Student: The target is an SprT-like domain-containing protein from the Terrabacteria group, possibly just one domain of it: MPLAADQPELDRLLRRYLGRLSLPSDRLRVTTDRAVFAGWVGRRVDAAIGGAYAYLRGTDDHAILINLERIDLARENALEVVVAEELLHMRDRLDGDLRRHARHGHDRIAVRVAELTGATLDEIRAALLPPVRRRLRYLYQCPTCGVQVPRRVRGTWSCGRCAKRFDPHHVLRLVEDRGPAPVRGRGRPTSAL

The starting design is a 63-residue minibinder: MLSEEDREFVREYARILVKEGIDVDDLVDAVWDYIDNKGLSEDDFYEVYEIMSEEARRLGVKV

Predicted starting complex, target first:
Amino acid sequence: MPLAADQPELDRLLRRYLGRLSLPSDRLRVTTDRAVFAGWVGRRVDAAIGGAYAYLRGTDDHAILINLERIDLARENALEVVVAEELLHMRDRLDGDLRRHARHGHDRIAVRVAELTGATLDEIRAALLPPVRRRLRYLYQCPTCGVQVPRRVRGTWSCGRCAKRFDPHHVLRLVEDRGPAPVRGRGRPTSAL
Amino acid sequence: MLSEEDREFVREYARILVKEGIDVDDLVDAVWDYIDNKGLSEDDFYEVYEIMSEEARRLGVKV
């Protein structure tokens, strides 16, 4: 049974690394939807992460998020690196080595991902940066110098041209709101991967 | 890598966002807006994000 039926390349990578890590798949859940994963774990999930792993104590299931909203699939090996990392967390859980991750931080996991995938540390770093950008909805203008600056998030901004640090005398004025993004159609959109 | 002075500019900005009630789901895009505003590169994304997240948590936001 496919682990990611809508995502053939993801399903292929999952099966590859489950095999390489000698991991069972019978109690593994995978989603590409951050909200679905948040429902499984019962808590908010950070929008900036590329992937997540959780053990679901109530059902004894392993849950993995591959957060396609934040993975740039044009980057070489980006999907593979994220898959490998999350399955390494599952391997560590099954081995009872939860303290290794907490004590050693990201540097140790990146080395293990490199050894597992054959990617260099630079390729791993590049694969995880940066998150995908939202469109520029808002246009602001400095009332002093007239510069116009597009923004994604509504907020209070100070003109960087007039002052290096935040300066309340040069707060930008909102001059256009292009409105929310157009409706994309029926059903929940997923990345076309 | 940001200087300590530049890191404090990020913290100032984060405090303003928190005072205005930023939706934590928008924080990623607020970082992109900061990067654009300061002429930083995309390589600075996670450093800026970590600084903003830490400051927001210090002020009681669940990031």

How does it sit?

Tutor: All the structures and outcomes here are computed, and none is measured. The binder lays three helices against a site made mostly of arginine-rich loops. On helix 2, its D26 and D29 pair with target R134, and its D33 and D36 with target R152. Binder W32, F45 and Y46 gather around target P130 and P131, while helix 1 runs along target T156, W157 and K164 to F166.

Student: Take a mutant with I16→Y and D33→L. Binder I16 rests against target F166. Binder D33 forms a salt bridge with target R152, hydrogen-bonds to the backbone of R152 and V153, and lies against R151 and W157. Is this bad news for binding?

Tutor: Yes, very bad news in the prediction, with no reliable placement of the binder. Leucine can make neither the salt bridge nor the hydrogen bonds, a likely cause, though the bulkier tyrosine may contribute.

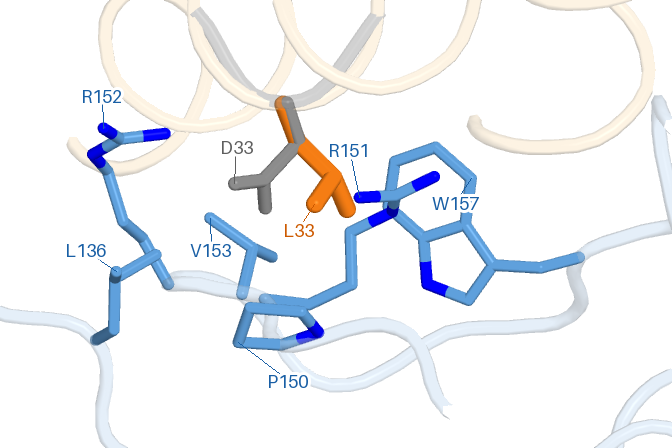
Binder D33→L overlaid on the earlier pose near target R151, R152, V153 and W157, with the old side chain gray, the new one orange and target residues blue. Here and below, any dashes link polar atoms that lie close in one sampled model; the text follows the consensus of the predictions, so the two can differ.

Student: Binder Y13 leans on target W157. Does Y13→S, together with D33→F at the R152 contact, improve or worsen binding?

Tutor: It worsens predicted binding greatly, and no dependable complex emerges. Serine gives up an aromatic contact, and phenylalanine presumably fits poorly where the target offers a charge and backbone hydrogen bonds.

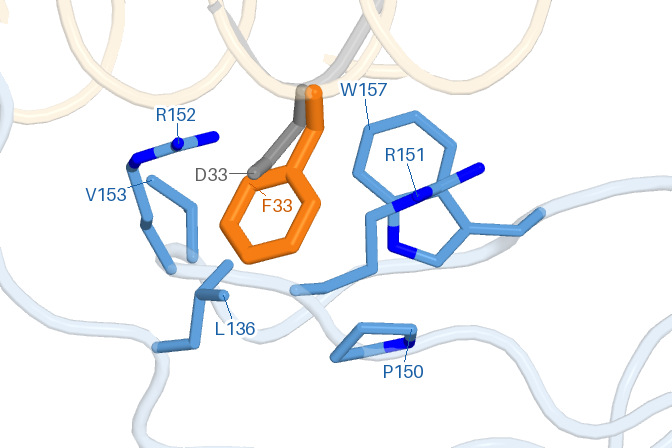
Binder D33→F overlaid on the earlier pose near target R152, V153 and W157.

Student: Should I prioritize D33→L combined with V63→Y? Binder V63, at the chain's end, only grazes target R44.

Tutor: No, predicted binding falls steeply and the docking is uncertain. Since V63 contributes so little, suspicion falls on the lost aspartate.

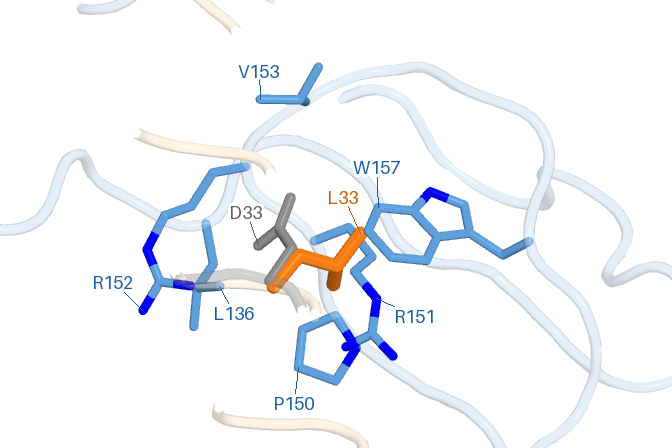
Binder D33→L overlaid on the earlier pose beside target R151, R152 and V153.

Student: Binder W32 nestles against target P130, R133 and R152 and hydrogen-bonds to the backbone of P131. Binder Y46 bonds to the backbone of target L128 and touches L129 and P131. Do W32→T and Y46→F make a weaker binder?

Tutor: Yes, a much weaker one is predicted, with no settled position. Threonine cannot cover the prolines and arginines as a broad ring does, and phenylalanine lacks tyrosine's hydroxyl. Either loss could be responsible.

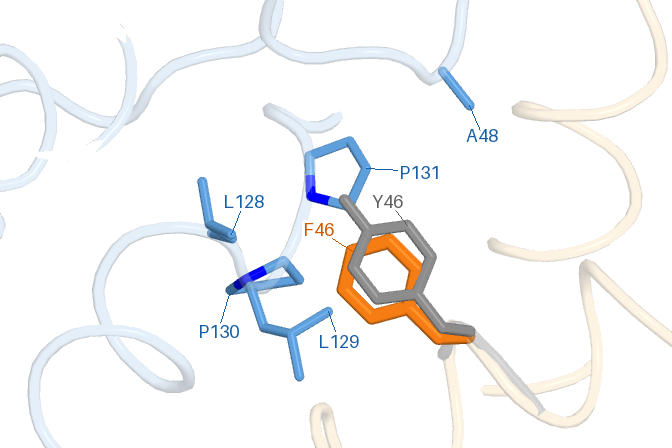
Binder Y46→F overlaid on the earlier pose near target L128, L129 and P131.

Student: Binder E12 pairs with target R165, and binder E20 hydrogen-bonds to target T156. Suppose E12→Q and E20→R were introduced. What would happen?

Tutor: Binding is expected to weaken, and the model cannot place this mutant with confidence. Both replacements make the binder less negative, which probably suits such a positive site poorly.

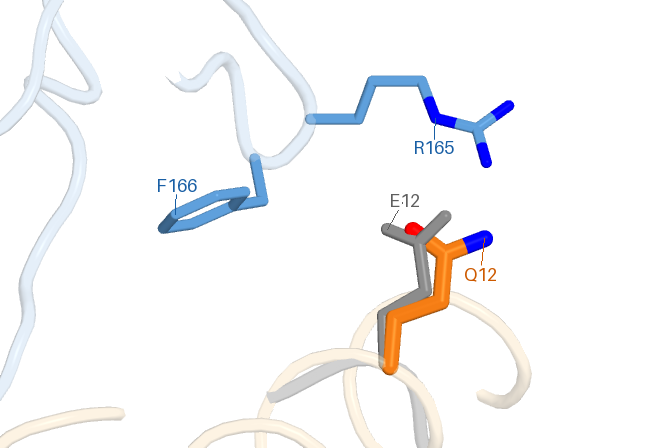
Binder E12→Q overlaid on the earlier pose near target R165 and F166.

Student: Binder V28 touches target A47, A48, R70 and P131, while binder N37 lies against target R151 and hydrogen-bonds to it. Claim: V28→P with N37→Q binds better than the starting design. Agree or disagree?

Tutor: Agree, it is predicted to bind better, and it becomes the best design so far. P28 keeps the valine's neighbors except P131, and Q37 keeps the hydrogen bond but not the packing. Binder E5 also loses its salt bridge with target K164, so the contacts don't explain the gain.

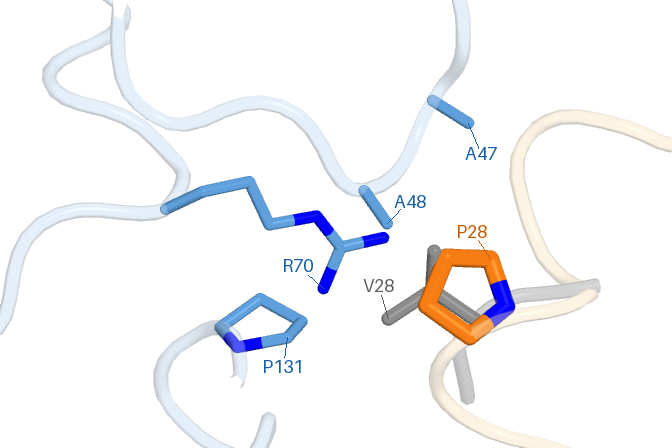
Binder V28→P among target A47, A48, R70 and P131.

Student: Building on that, are E12→S and F45→A bad news? Binder E12 pairs with target R165, and binder F45 covers target P130 and P131.

Tutor: Yes, predicted binding drops sharply. S12 has no lasting contact, and A45 only brushes target L129 and P130. Losing both a salt bridge and a ring against the prolines is the likely reason.

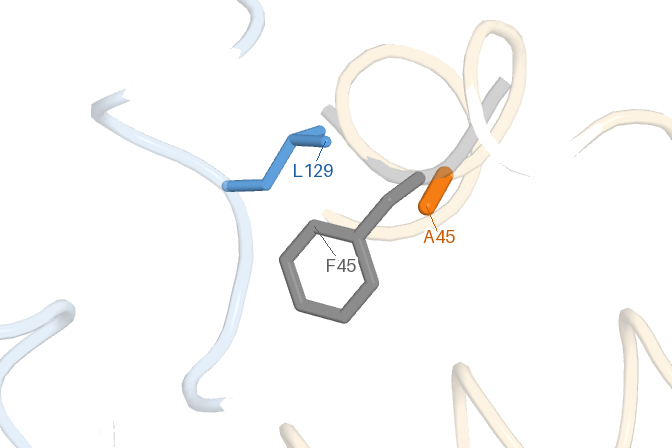
Binder F45→A near target L129, with the old binder overlaid on the new pose.

Student: Binder F9 lies along target R165, and binder W32 sits between target P130, R133 and R152. Do F9→K and W32→D improve or worsen binding?

Tutor: They worsen it greatly in the prediction, leaving no trustworthy arrangement. Lysine may be repelled by R165. Aspartate might seem to suit the arginines, but it cannot supply tryptophan's broad surface.

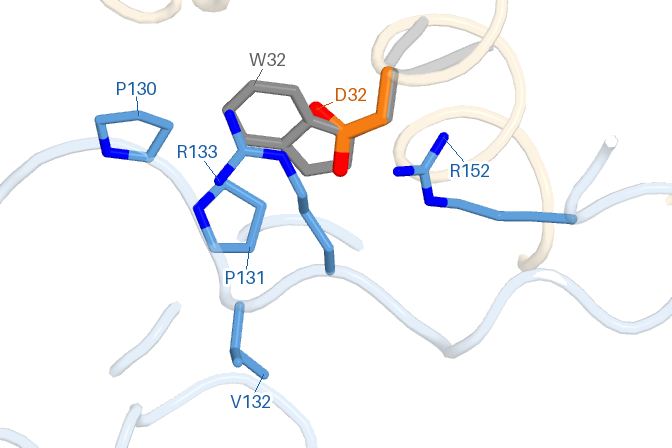
Binder W32→D overlaid on the earlier pose near target P130, P131, R133 and R152.

Student: In the best design so far, binder D29 forms salt bridges with target R70 and R134, bonds to the R134 backbone and touches R152. Should I prioritize D29→V with E12→M, at the R165 contact?

Tutor: No, expected binding falls a long way, and no binding mode is convincing. Both replacements put a nonpolar group where an acid met arginine, probably leaving those charges without partners.

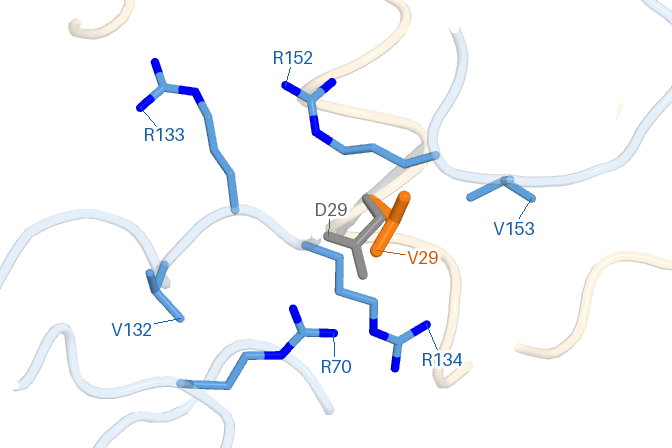
Binder D29→V overlaid on the earlier pose near target R70, R134 and R152.

Student: Binder L17 makes no regular contact with the target, while binder D33 grips target R152 and V153. Do L17→V and D33→S weaken binding?

Tutor: Yes, greatly, according to the model, and the binder sits differently. V17 also stays off the target, and S33 merely skims target S158 and G160. Serine is polar, but apparently too short and lacking the charge to hold the original position.

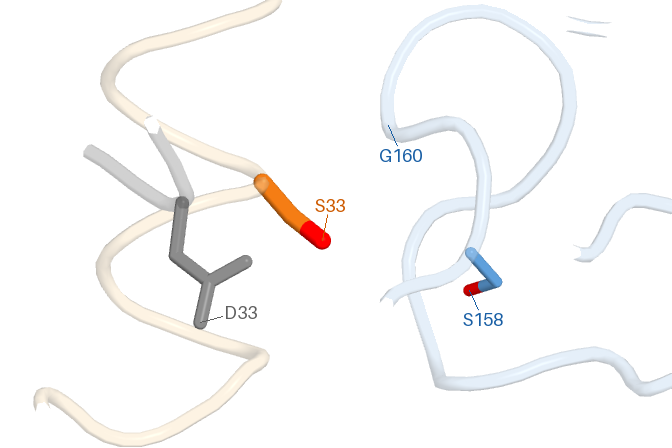
Binder D33→S near target S158 and G160, with the old binder overlaid on the new pose.

Student: Suppose Y13→T and P28→W were introduced. Binder Y13 touches target W157, and binder P28 touches target A47, A48 and R70. What would happen?

Tutor: Predicted binding weakens. W28 leaves A47 but reaches target P130, P131 and R133, and binder W32 adds target V132. However, T13 lets go of the target, and binder D29 loses its salt bridge with target R70. Those losses may outweigh the extra packing.

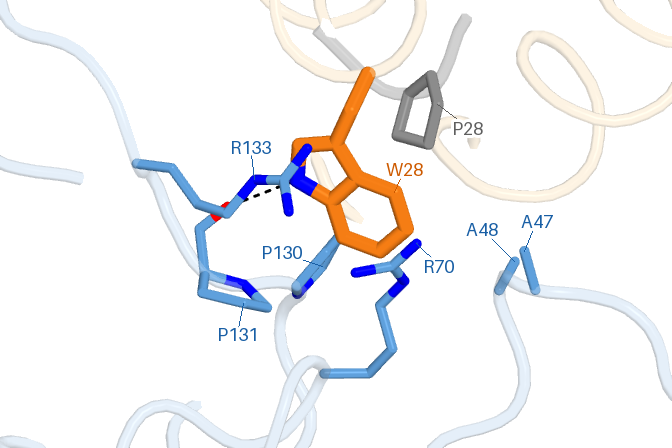
Binder P28→W among target A48, R70, P130, P131 and R133.

Student: Binder E20 hydrogen-bonds to target T156, and binder D26 pairs with target R134 and touches V153. Claim: E20→K with D26→Q beats the best design so far. Agree or disagree?

Tutor: Disagree, it is predicted to bind far worse, with no clear docking. One acid turns positive and another neutral, which likely reduces attraction to the target's arginines.

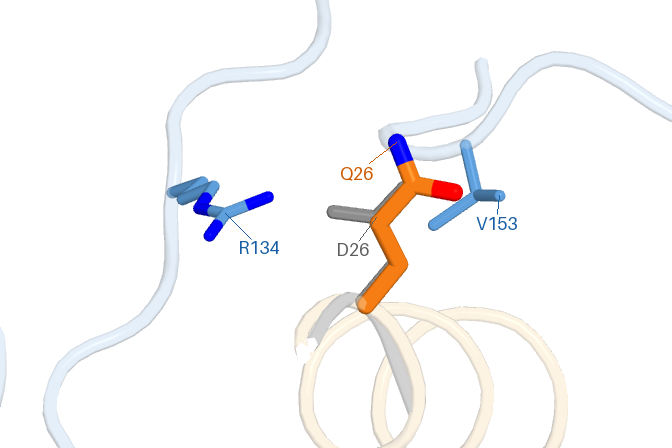
Binder D26→Q overlaid on the earlier pose near target R134 and V153.

Student: Binder D26 and D29 both pair with target R134. Are D26→L and D29→W bad news?

Tutor: Yes, the predicted loss is large, and the binder finds no reliable seat. R134 loses both partners, and hydrophobic bulk presumably cannot replace them.

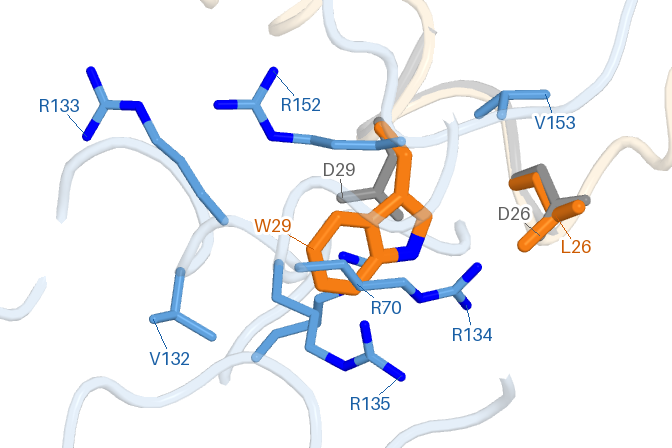
Binder D26→L and D29→W overlaid on the earlier pose near target R70, R134, R152 and V153.

Student: Binder V10 has no consistent target contact, and binder Y13 rests on target W157. Do V10→A and Y13→K improve or worsen binding?

Tutor: They improve predicted binding, giving a new best design so far. A10 stays off the target. K13 still lies against W157 and adds a hydrogen bond to the backbone of target T156, while binder Q37 now touches W157 too. Lysine's long chain seems to provide packing that threonine could not, with a donor at its tip, though A10 may share the credit.

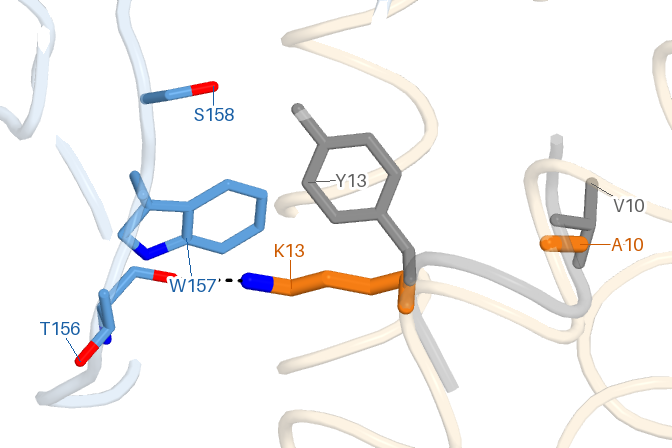
Binder Y13→K and V10→A, with target T156, W157 and S158.

Student: From that design, should I prioritize G39→I with S53→T? Binder G39 is in a loop and S53 in helix 3, and neither keeps contact with the target.

Tutor: Yes, predicted binding rises, and this becomes the best design so far. Neither new residue engages the target, although binder V24 gains contact with target D46. A subtle change in the binder's shape is possible, but the contacts leave the cause unclear.

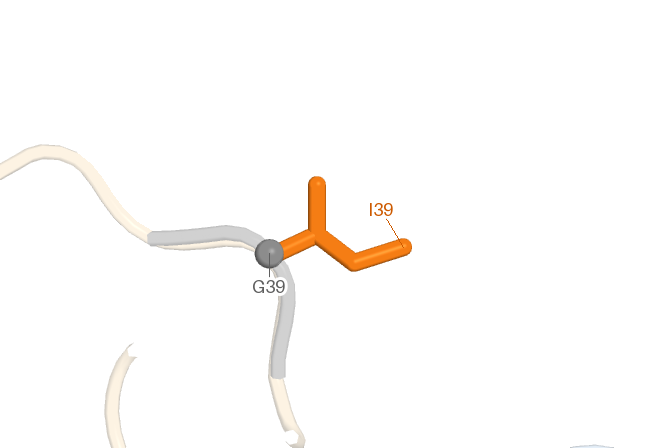
Binder G39→I, with the old binder overlaid on the new pose and no target residue close enough to draw.

Student: Binder Y46 now bonds to the backbone of target A48 and L129 and also touches L128 and P130. Binder D33 still holds target R152 and V153. Do D33→N and Y46→L make a weaker binder?

Tutor: Yes, far weaker in the prediction, with no dependable placement. Asparagine keeps aspartate's shape without its charge, and leucine lacks both ring and hydroxyl. Either could explain it.

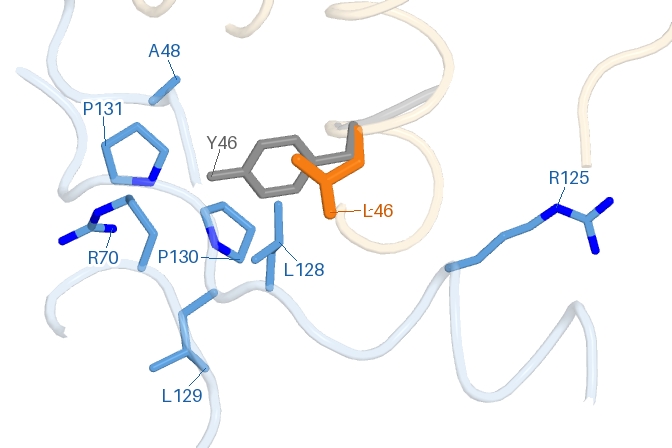
Binder Y46→L overlaid on the earlier pose near target A48, L128, L129 and P130.

Student: Suppose D26→E and D33→M were introduced, where the binder's aspartates pair with target R134 and R152 respectively. What would happen?

Tutor: Binding is expected to weaken severely, and the complex is again uncertain. Glutamate preserves the charge, so methionine is the likelier cause, though the longer acid may also fit badly.

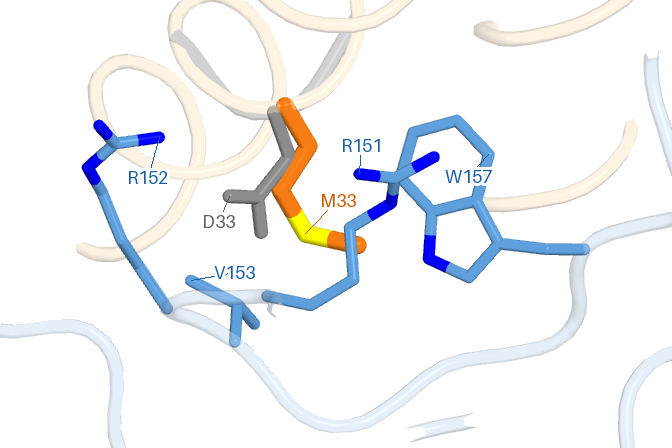
Binder D33→M overlaid on the earlier pose near target R151, R152, V153 and W157.

Student: Which design comes out best overall?

Tutor: The one carrying V10→A, Y13→K, V28→P, N37→Q, G39→I and S53→T. It is predicted to bind far better than the start, with a confidently modelled interface. Its sequence is: MLSEEDREFAREKARILVKEGIDVDDLPDAVWDYIDQKILSEDDFYEVYEIMTEEARRLGVKV

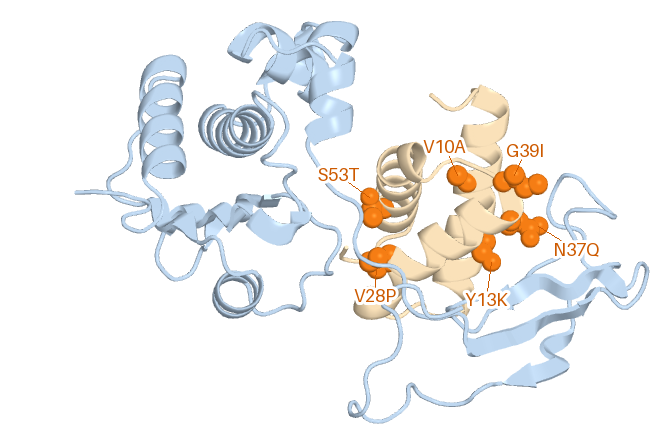
The final complex, with the target pale blue, the binder pale orange and side chains that differ from the start as orange spheres.

Student: So what does this target want from a binder?

Tutor: The predictions favor an acidic helix 2, with binder D26 and D29 facing target R134, and D33 and D36 facing target R152. D33 has the strongest case, since every mutant replacing it fares far worse, even with serine or asparagine. Binder E12 at target R165 and E20 at target T156 also look worth keeping.

They also favor aromatic rings at binder W32, F45 and Y46 against target L128 to P131, with tryptophan and tyrosine adding hydrogen bonds. Binder position 13 seems to need a side chain long enough to reach target W157, position 28 suits a compact one such as proline, and glutamine at 37 can bond to target R151.

They disfavor neutralizing or reversing those acids and shrinking those rings, although a well-placed positive residue such as K13 is compatible with improvement. Because all the replacements come in pairs, each preference for a single position remains an inference.